Researcher: How does a binder grip a surface where aromatic and aliphatic side chains sit among charged ones? That is the problem posed by this bacterial DUF433 domain-containing protein, and our binder is a nanobody.

Target: MTSIVRIVHSDPDILGGTPVFVGTRVPIRTLLDYLETGDSLNVFLEHFPSVSREQAIAVTVISL

Starting nanobody: QVQLQESGGGLVQAGGSLRLSCAASERISRGLAMGWFRQGPGKEREFAAAINWFDGSTYYADSVKGRFTISRDNDKNTVYLQMNSLKPDDTAVYYCAAGPLVDDDSGLEESLVIYWGQGTQVTVSS

The two are predicted to dock like this:
């Protein structure tokens, strides 16, 4: 199981410290918003190609 | 592919009003917001206003609060920007944008915008 430290990163210089996928500027909340409002993981990954499928799946496992 | 089309720009005297529209060619993901950036002559593009597509919450830059009002019509996939009490400093190209909200206070983040319009010129004369 991938730990949250390896998936999520907070840095004051990145979007004011908003939790993002490691190595990106994409908020992890954005994935959750897509899924909660009825969009698929595939749509999210198409819109935010800097996020890998493995990262997105890992967030869904530890968050949901 | 979603396309955004702005309309309503033009020339107006200081103190006047304009209403911008931005129509999306198809439904926007409900996890996104729609809104506006603007770029004045010799300036960086800056956030102006946004509305959360799902719940209708609105966000404004300090420079436009109280003068600009953003609204939406979900049935038409359209957002509107009502601009009142216009000043010469409001002269800019206004770009419609769609993307995620970063947090409750920040509105749209330019680097995360997924869809951009072509821009519409607003010119405010003294």
């Amino acid at each position: 199981m991938t730990s949250i430290v390896r998936i999520v990163h907070s840095d004051p210089d990145i979007l004011g410290g908003t939790p993002v996928f490691v190595g990106t500027r994409v908020p992890i909340r954005t994935l959750l918003d897509y899924l909660e409002t009825g969009d698929s993981l595939n749509v999210f990954l198409e819109h935010f190609p800097s996020v890998s499928r493995e990262q997105a799946i890992a967030v869904t496992v530890i968050s949901l | 592919q979603v396309q955004l089309q702005e309309s309503g720009g033009g020339l107006v005297q200081a103190g006047g009003s304009l209403r911008l529209s931005c129509a999306a060619s198809e439904r926007i993901s409900r996890g996104l917001a729609m809104g506006w950036f603007r770029q004045g002559p010799g300036k960086e593009r800056e956030f102006a206003a946004a509305i959360n597509w799902f719940d209708g919450s609105t966000y404004y830059a300090d420079s436009v609060k109280g003068r600009f009002t953003i609204s939406r019509d979900n049935d038409k996939n359209t957002v509107y920007l009502q601009m009142n009490s216009l000043k010469p400093d409001d002269t800019a190209v206004y770009y419609c944008a769609a993307g995620p909200l970063v947090d409750d206070d920040s509105g749209l983040e330019e680097s995360l915008v997924i869809y951009w319009g072509q821009g519409t010129q607003v010119t405010v004369s003294s």

Modeller: It has to cover the nonpolar groups while leaving the charges with partners or water. Numbering sequentially along each chain, not by an antibody scheme, CDR1 starts against the target's helical Y34 and T37, while CDR3 reaches from L15 and R25 across to H47 and F48. All structures and outcomes here are computed, not measured.

Researcher: What about G to A at position 31 in CDR1, with D to G at 103 in CDR3?

Modeller: The pair is expected to help, and this mutant becomes the parent sequence. G31 makes a backbone hydrogen bond to target T37, whereas A31 rests against target D33 and Y34. D103 only grazes target T18, and G103 has no steady contact. The binder's F54 also loses target T37, and its V102 loses T18. The new methyl may fill a small gap, but neither substitution is tested alone.

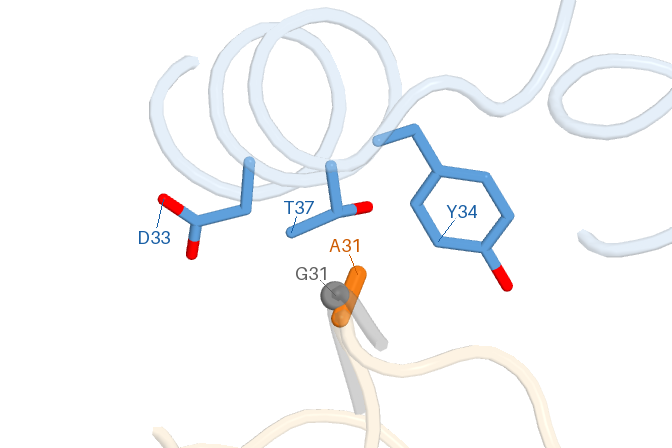
G to A at 31 beside target D33, Y34 and T37, with the old side chain gray, the new orange and target residues blue. Only one of the repeated predictions is pictured each time, with dashes for its possible hydrogen bonds; the description keeps to bonds found in a majority of the models.

Researcher: And L to M at position 112 in CDR3?

Modeller: That is expected to hurt badly. L112 lies against V26 and P27 in a target loop, and with methionine no reliable pose emerges. Both are hydrophobic, so leucine's branched shape may be what matters.

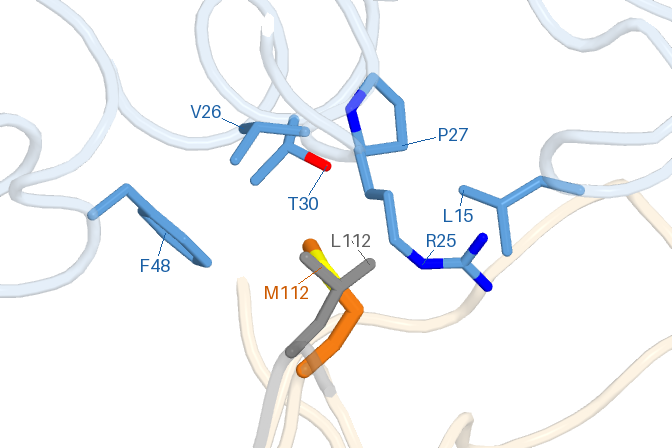
L to M at 112, near target V26, P27 and F48.

Researcher: S to D at position 29 in CDR1, with L to F at 112?

Modeller: Expect them to hurt greatly. S29's hydrogen bond to target D39 and L112's loop contacts give way to an uncertain pose. Aspartate could repel D39, and phenylalanine could crowd the loop.

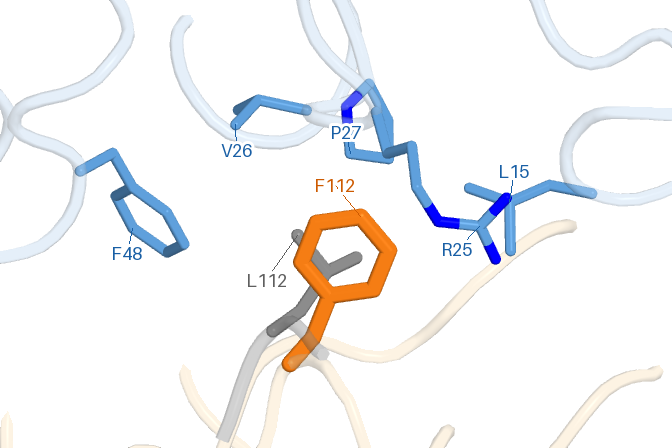
L to F at 112, near target V26, P27 and F48.

Researcher: I to T at position 114 in CDR3?

Modeller: It is expected to hurt. I114 touches target H47 and F48, while threonine keeps only H47, though the binder's Y115 gains packing against that histidine. The smaller, more polar side chain probably leaves F48 less well covered.

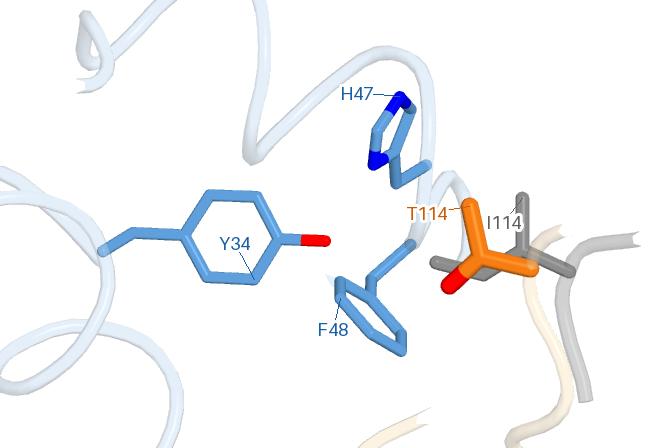
I to T at 114, with target Y34, H47 and F48.

Researcher: S to Y at position 29, plus S to L at 111 in CDR3?

Modeller: Together they are expected to hurt severely. The serines hydrogen-bond to target D39 and R25 respectively, and the mutant has no dependable placement. Leucine's side chain cannot hydrogen-bond to arginine, though tyrosine's bulk could also be responsible.

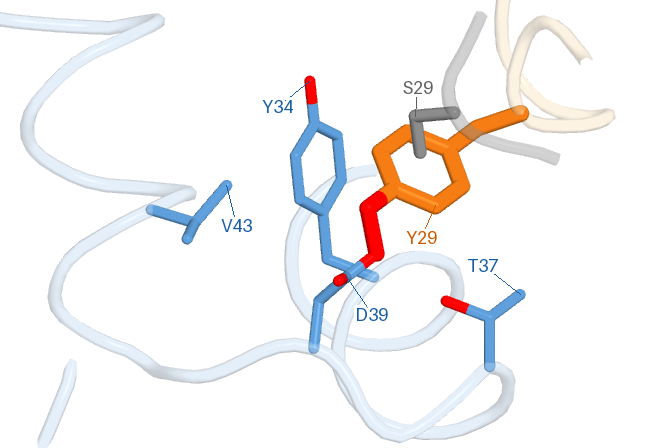
S to Y at 29, near target Y34 and D39.

Researcher: S to D at position 111, with I to N at 114?

Modeller: These are expected to hurt a great deal, and the pose becomes uncertain. Aspartate might seem a match for target R25, but the binder's E109 already pairs with that charge. Asparagine puts a polar amide where isoleucine meets target F48, which could suffice to explain the loss.

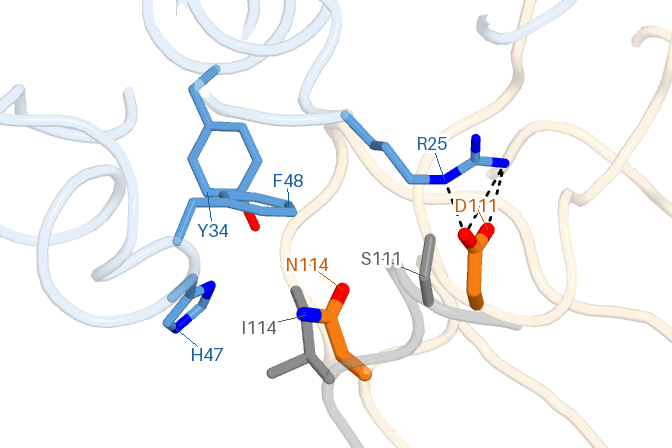
I to N at 114 and S to D at 111, with target R25, H47 and F48.

Researcher: S to H at position 29 and A to H at 31?

Modeller: The two are expected to hurt. The parent sequence meets target D39, D33 and Y34 through these small residues, and the mutant cannot be placed reliably. Two rings may be too much beside the helix.

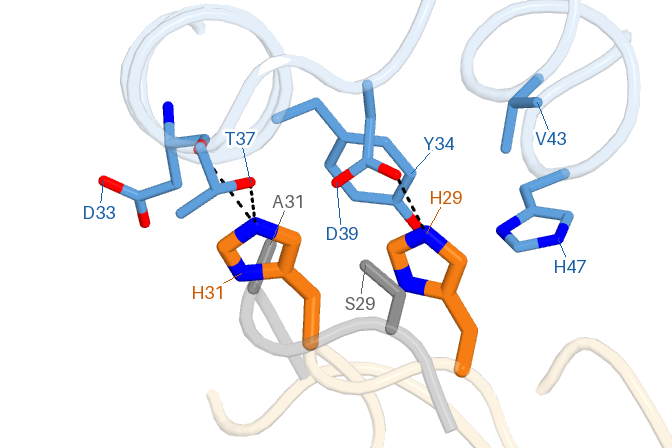
A to H at 31 and S to H at 29, near target D33, Y34 and D39.

Researcher: P to L at position 100 in CDR3?

Modeller: This one is expected to hurt. Proline sits against target T30 and F48, and leucine yields no clear pose. Leucine is also nonpolar, so proline's compact ring or its restraint of the backbone probably counts.

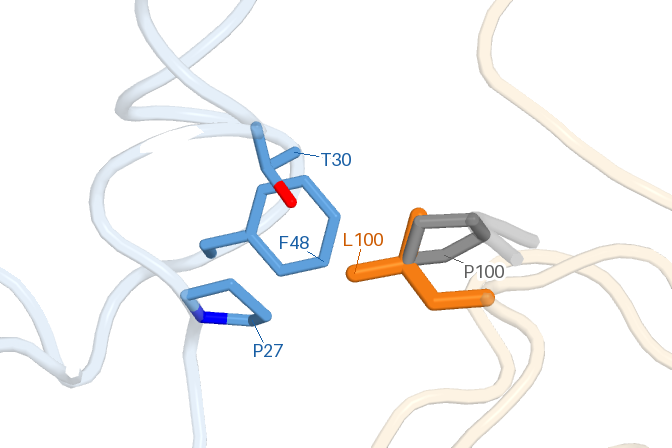
P to L at 100, with target P27, T30 and F48.

Researcher: I to S at position 114?

Modeller: Serine is expected to hurt greatly. Isoleucine's contacts with target H47 and F48 give way to an unsettled pose. Serine has even less carbon than threonine to cover those rings.

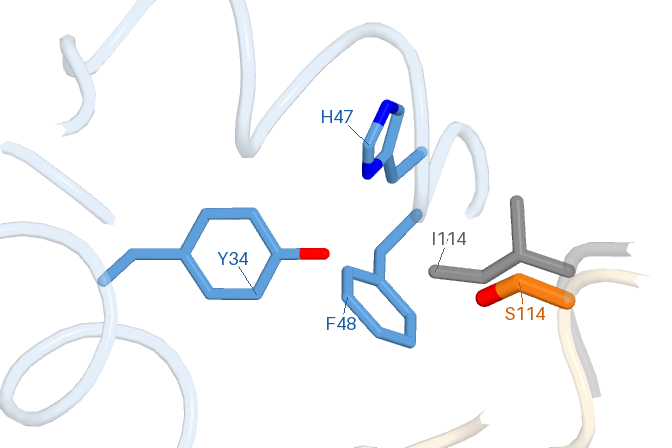
I to S at 114, with target Y34, H47 and F48.

Researcher: I to A at position 114?

Modeller: Alanine is also expected to hurt badly, with no trustworthy pose. It adds no polar group, which suggests that reaching target H47 and F48 takes nonpolar volume.

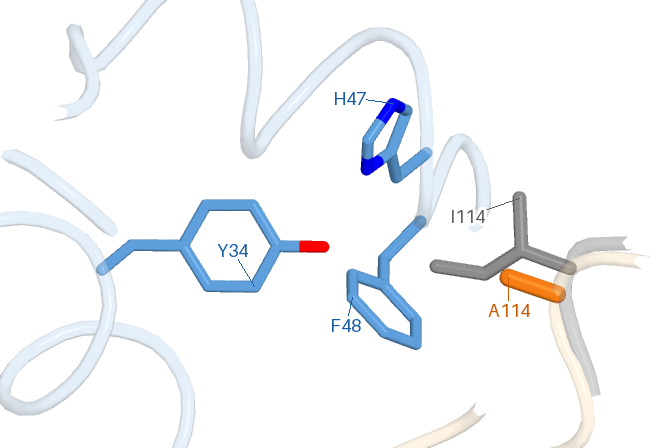
I to A at 114, with target Y34, H47 and F48.

Researcher: L to V at position 112, with Y to K at 115 in CDR3?

Modeller: The combination is expected to hurt severely, leaving the placement unclear. Valine may fall short of target V26 and P27, while lysine removes the tyrosine that hydrogen-bonds to target H47.

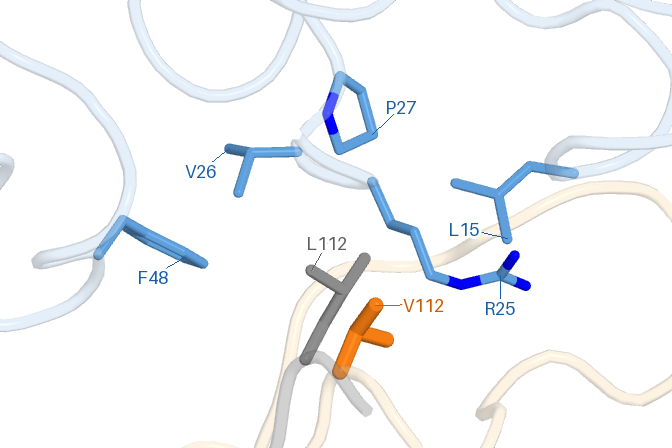
L to V at 112, near target V26, P27 and F48.

Researcher: A to L at position 31, with E to L at 110 in CDR3?

Modeller: Expect this mutant to hurt a lot. No convincing pose appears. Leucine may not fit where alanine meets target D33 and Y34. E110 has no steady target contact, but replacing it could still disturb CDR3.

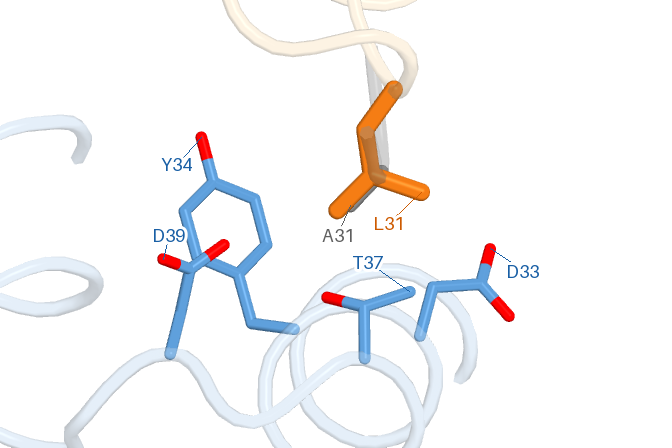
A to L at 31, near target D33, Y34 and T37.

Researcher: A to D at position 31, and Y to W at 115?

Modeller: They are expected to hurt, and the pose is doubtful. Aspartate brings like charge toward target D33, where alanine is neutral. Tryptophan lacks tyrosine's hydroxyl, a likely partner in the hydrogen bond to target H47.

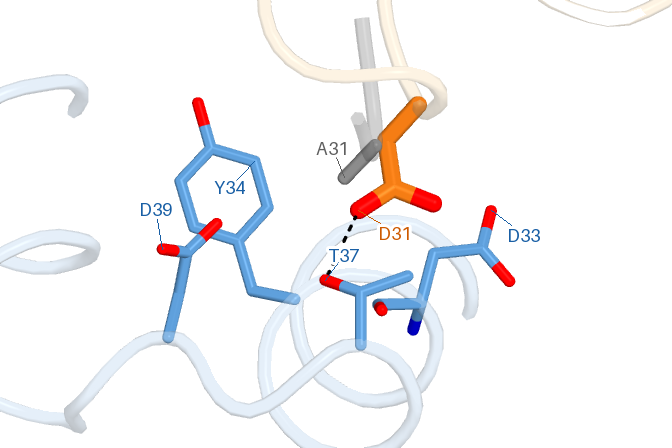
A to D at 31, near target D33, Y34 and T37.

Researcher: L to D at position 32 in CDR1, with Y to Q at 115?

Modeller: That pairing is expected to hurt greatly. L32 leans on target Y34 and Y115 bonds to target H47, but the mutant has no reliable placement. A carboxylate is plausibly a poor cover for an aromatic ring, though glutamine may contribute.

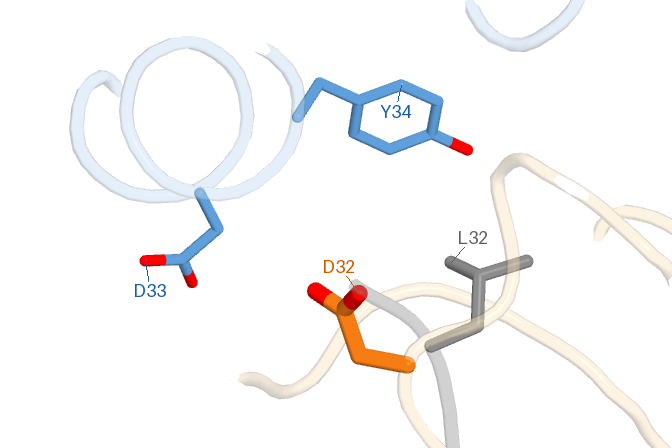
L to D at 32, overlaid on the earlier design's pose, with target D33 and Y34.

Researcher: S to L at position 29, with I to L at 114?

Modeller: These are expected to help, and both enter the parent sequence. Position 29 trades its hydrogen bond to target D39 for packing against Y34 and D39, while L114 keeps target H47 and F48. Extra nonpolar contact may outweigh the lost bond, but the credit cannot be divided.

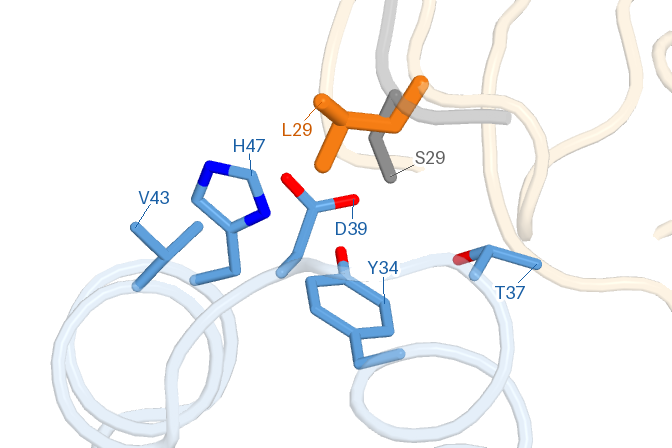
S to L at 29, near target Y34, D39 and H47.

Researcher: S to H at position 111, with L to F at 114?

Modeller: The pair is expected to hurt badly, with no settled pose. Histidine may not reproduce serine's bond to target R25, and phenylalanine may be too bulky for leucine's place by target H47 and F48.

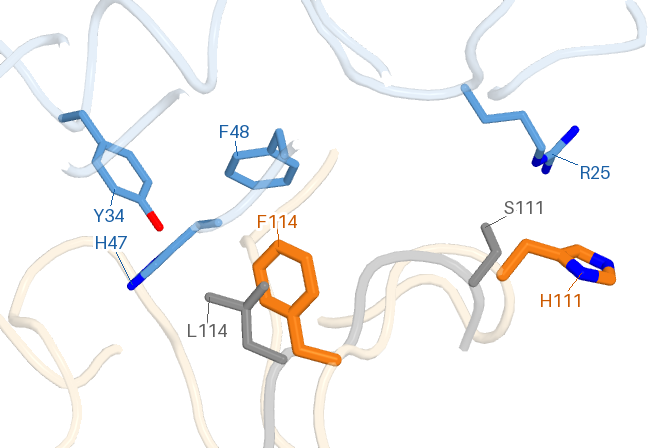
L to F at 114 and S to H at 111, with target R25, H47 and F48.

Researcher: L to F at position 29, and L to Q at 112?

Modeller: A large effect is expected, and it hurts. The mutant cannot be placed with confidence. L112 now touches target F48 as well as V26 and P27, a nonpolar patch that seems ill suited to glutamine. Phenylalanine may also fit poorly by target Y34 and D39.

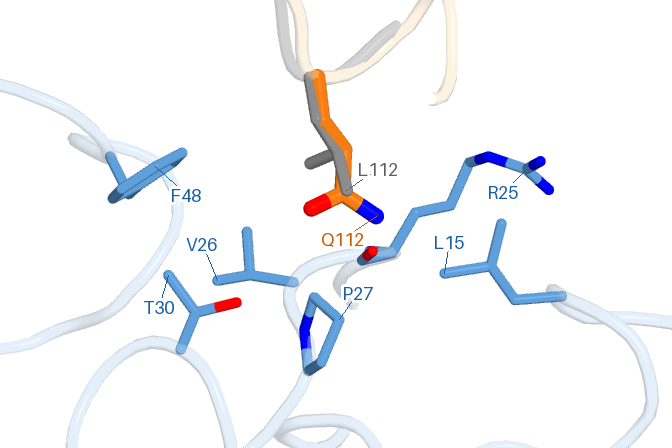
L to Q at 112, overlaid on the earlier design's pose, near target V26, P27 and F48.

Researcher: W to S at position 53 in CDR2?

Modeller: It is expected to help, and joins the parent sequence. Neither residue touches the target steadily, so the contacts do not explain the gain.

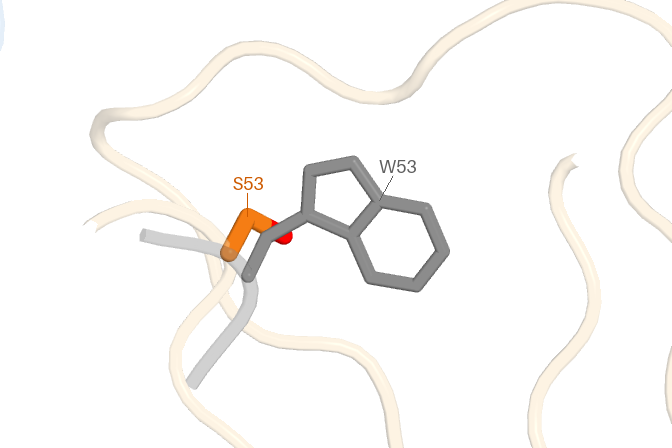
W to S at 53, with no target residue close enough to draw.

Researcher: P to N at position 100?

Modeller: Asparagine is expected to hurt greatly, giving no dependable pose. Like leucine, it loses the ring that meets target T30 and F48, and its polarity may add a further cost.

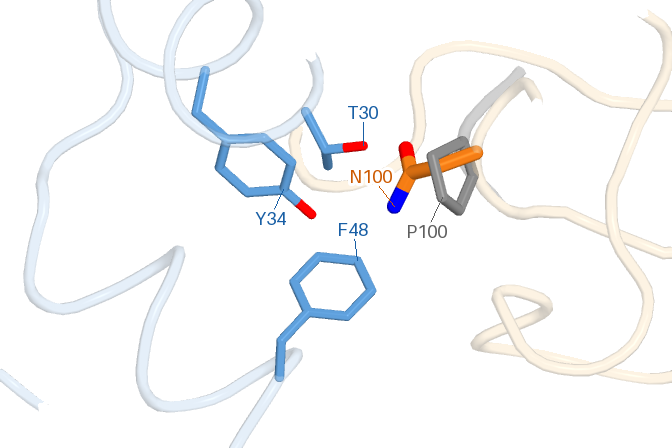
P to N at 100, overlaid on the earlier design's pose, with target T30, Y34 and F48.

Researcher: Which design comes out best overall?

Modeller: The one carrying L29, A31, S53, G103 and L114. It is predicted to be far better than the start, with a moderately confident interface.

Final nanobody: QVQLQESGGGLVQAGGSLRLSCAASERILRALAMGWFRQGPGKEREFAAAINSFDGSTYYADSVKGRFTISRDNDKNTVYLQMNSLKPDDTAVYYCAAGPLVGDDSGLEESLVLYWGQGTQVTVSS

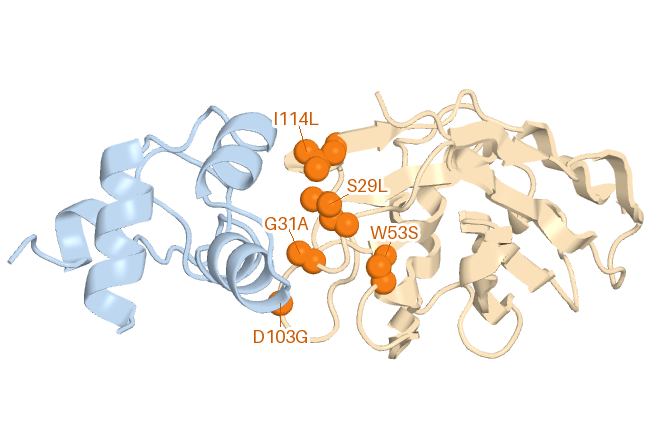
The final complex, with the target pale blue, the binder pale orange and side chains that differ from the start as orange spheres.

Researcher: So what does this target want from a binder?

Modeller: The predictions favor closely fitted nonpolar side chains. In CDR3, that means proline at 100 against target T30 and F48, leucine at 112 against V26 and P27, and leucine or isoleucine at 114 against H47 and F48. In CDR1, leucines at 29 and 32 and a small alanine at 31 gather around target Y34, with the binder's R30 against target T37. Target R25 takes a salt bridge from the binder's E109 and a hydrogen bond from S111, while the binder's V102 helps cover target L15.

The predictions most directly disfavor replacing P100 or L112, even with another hydrophobic residue, and shrinking position 114. Less certainly, because the evidence comes from paired substitutions, they argue against acids facing target D33 or D39, bulk at binder position 31, and replacing the binder's S111 or Y115.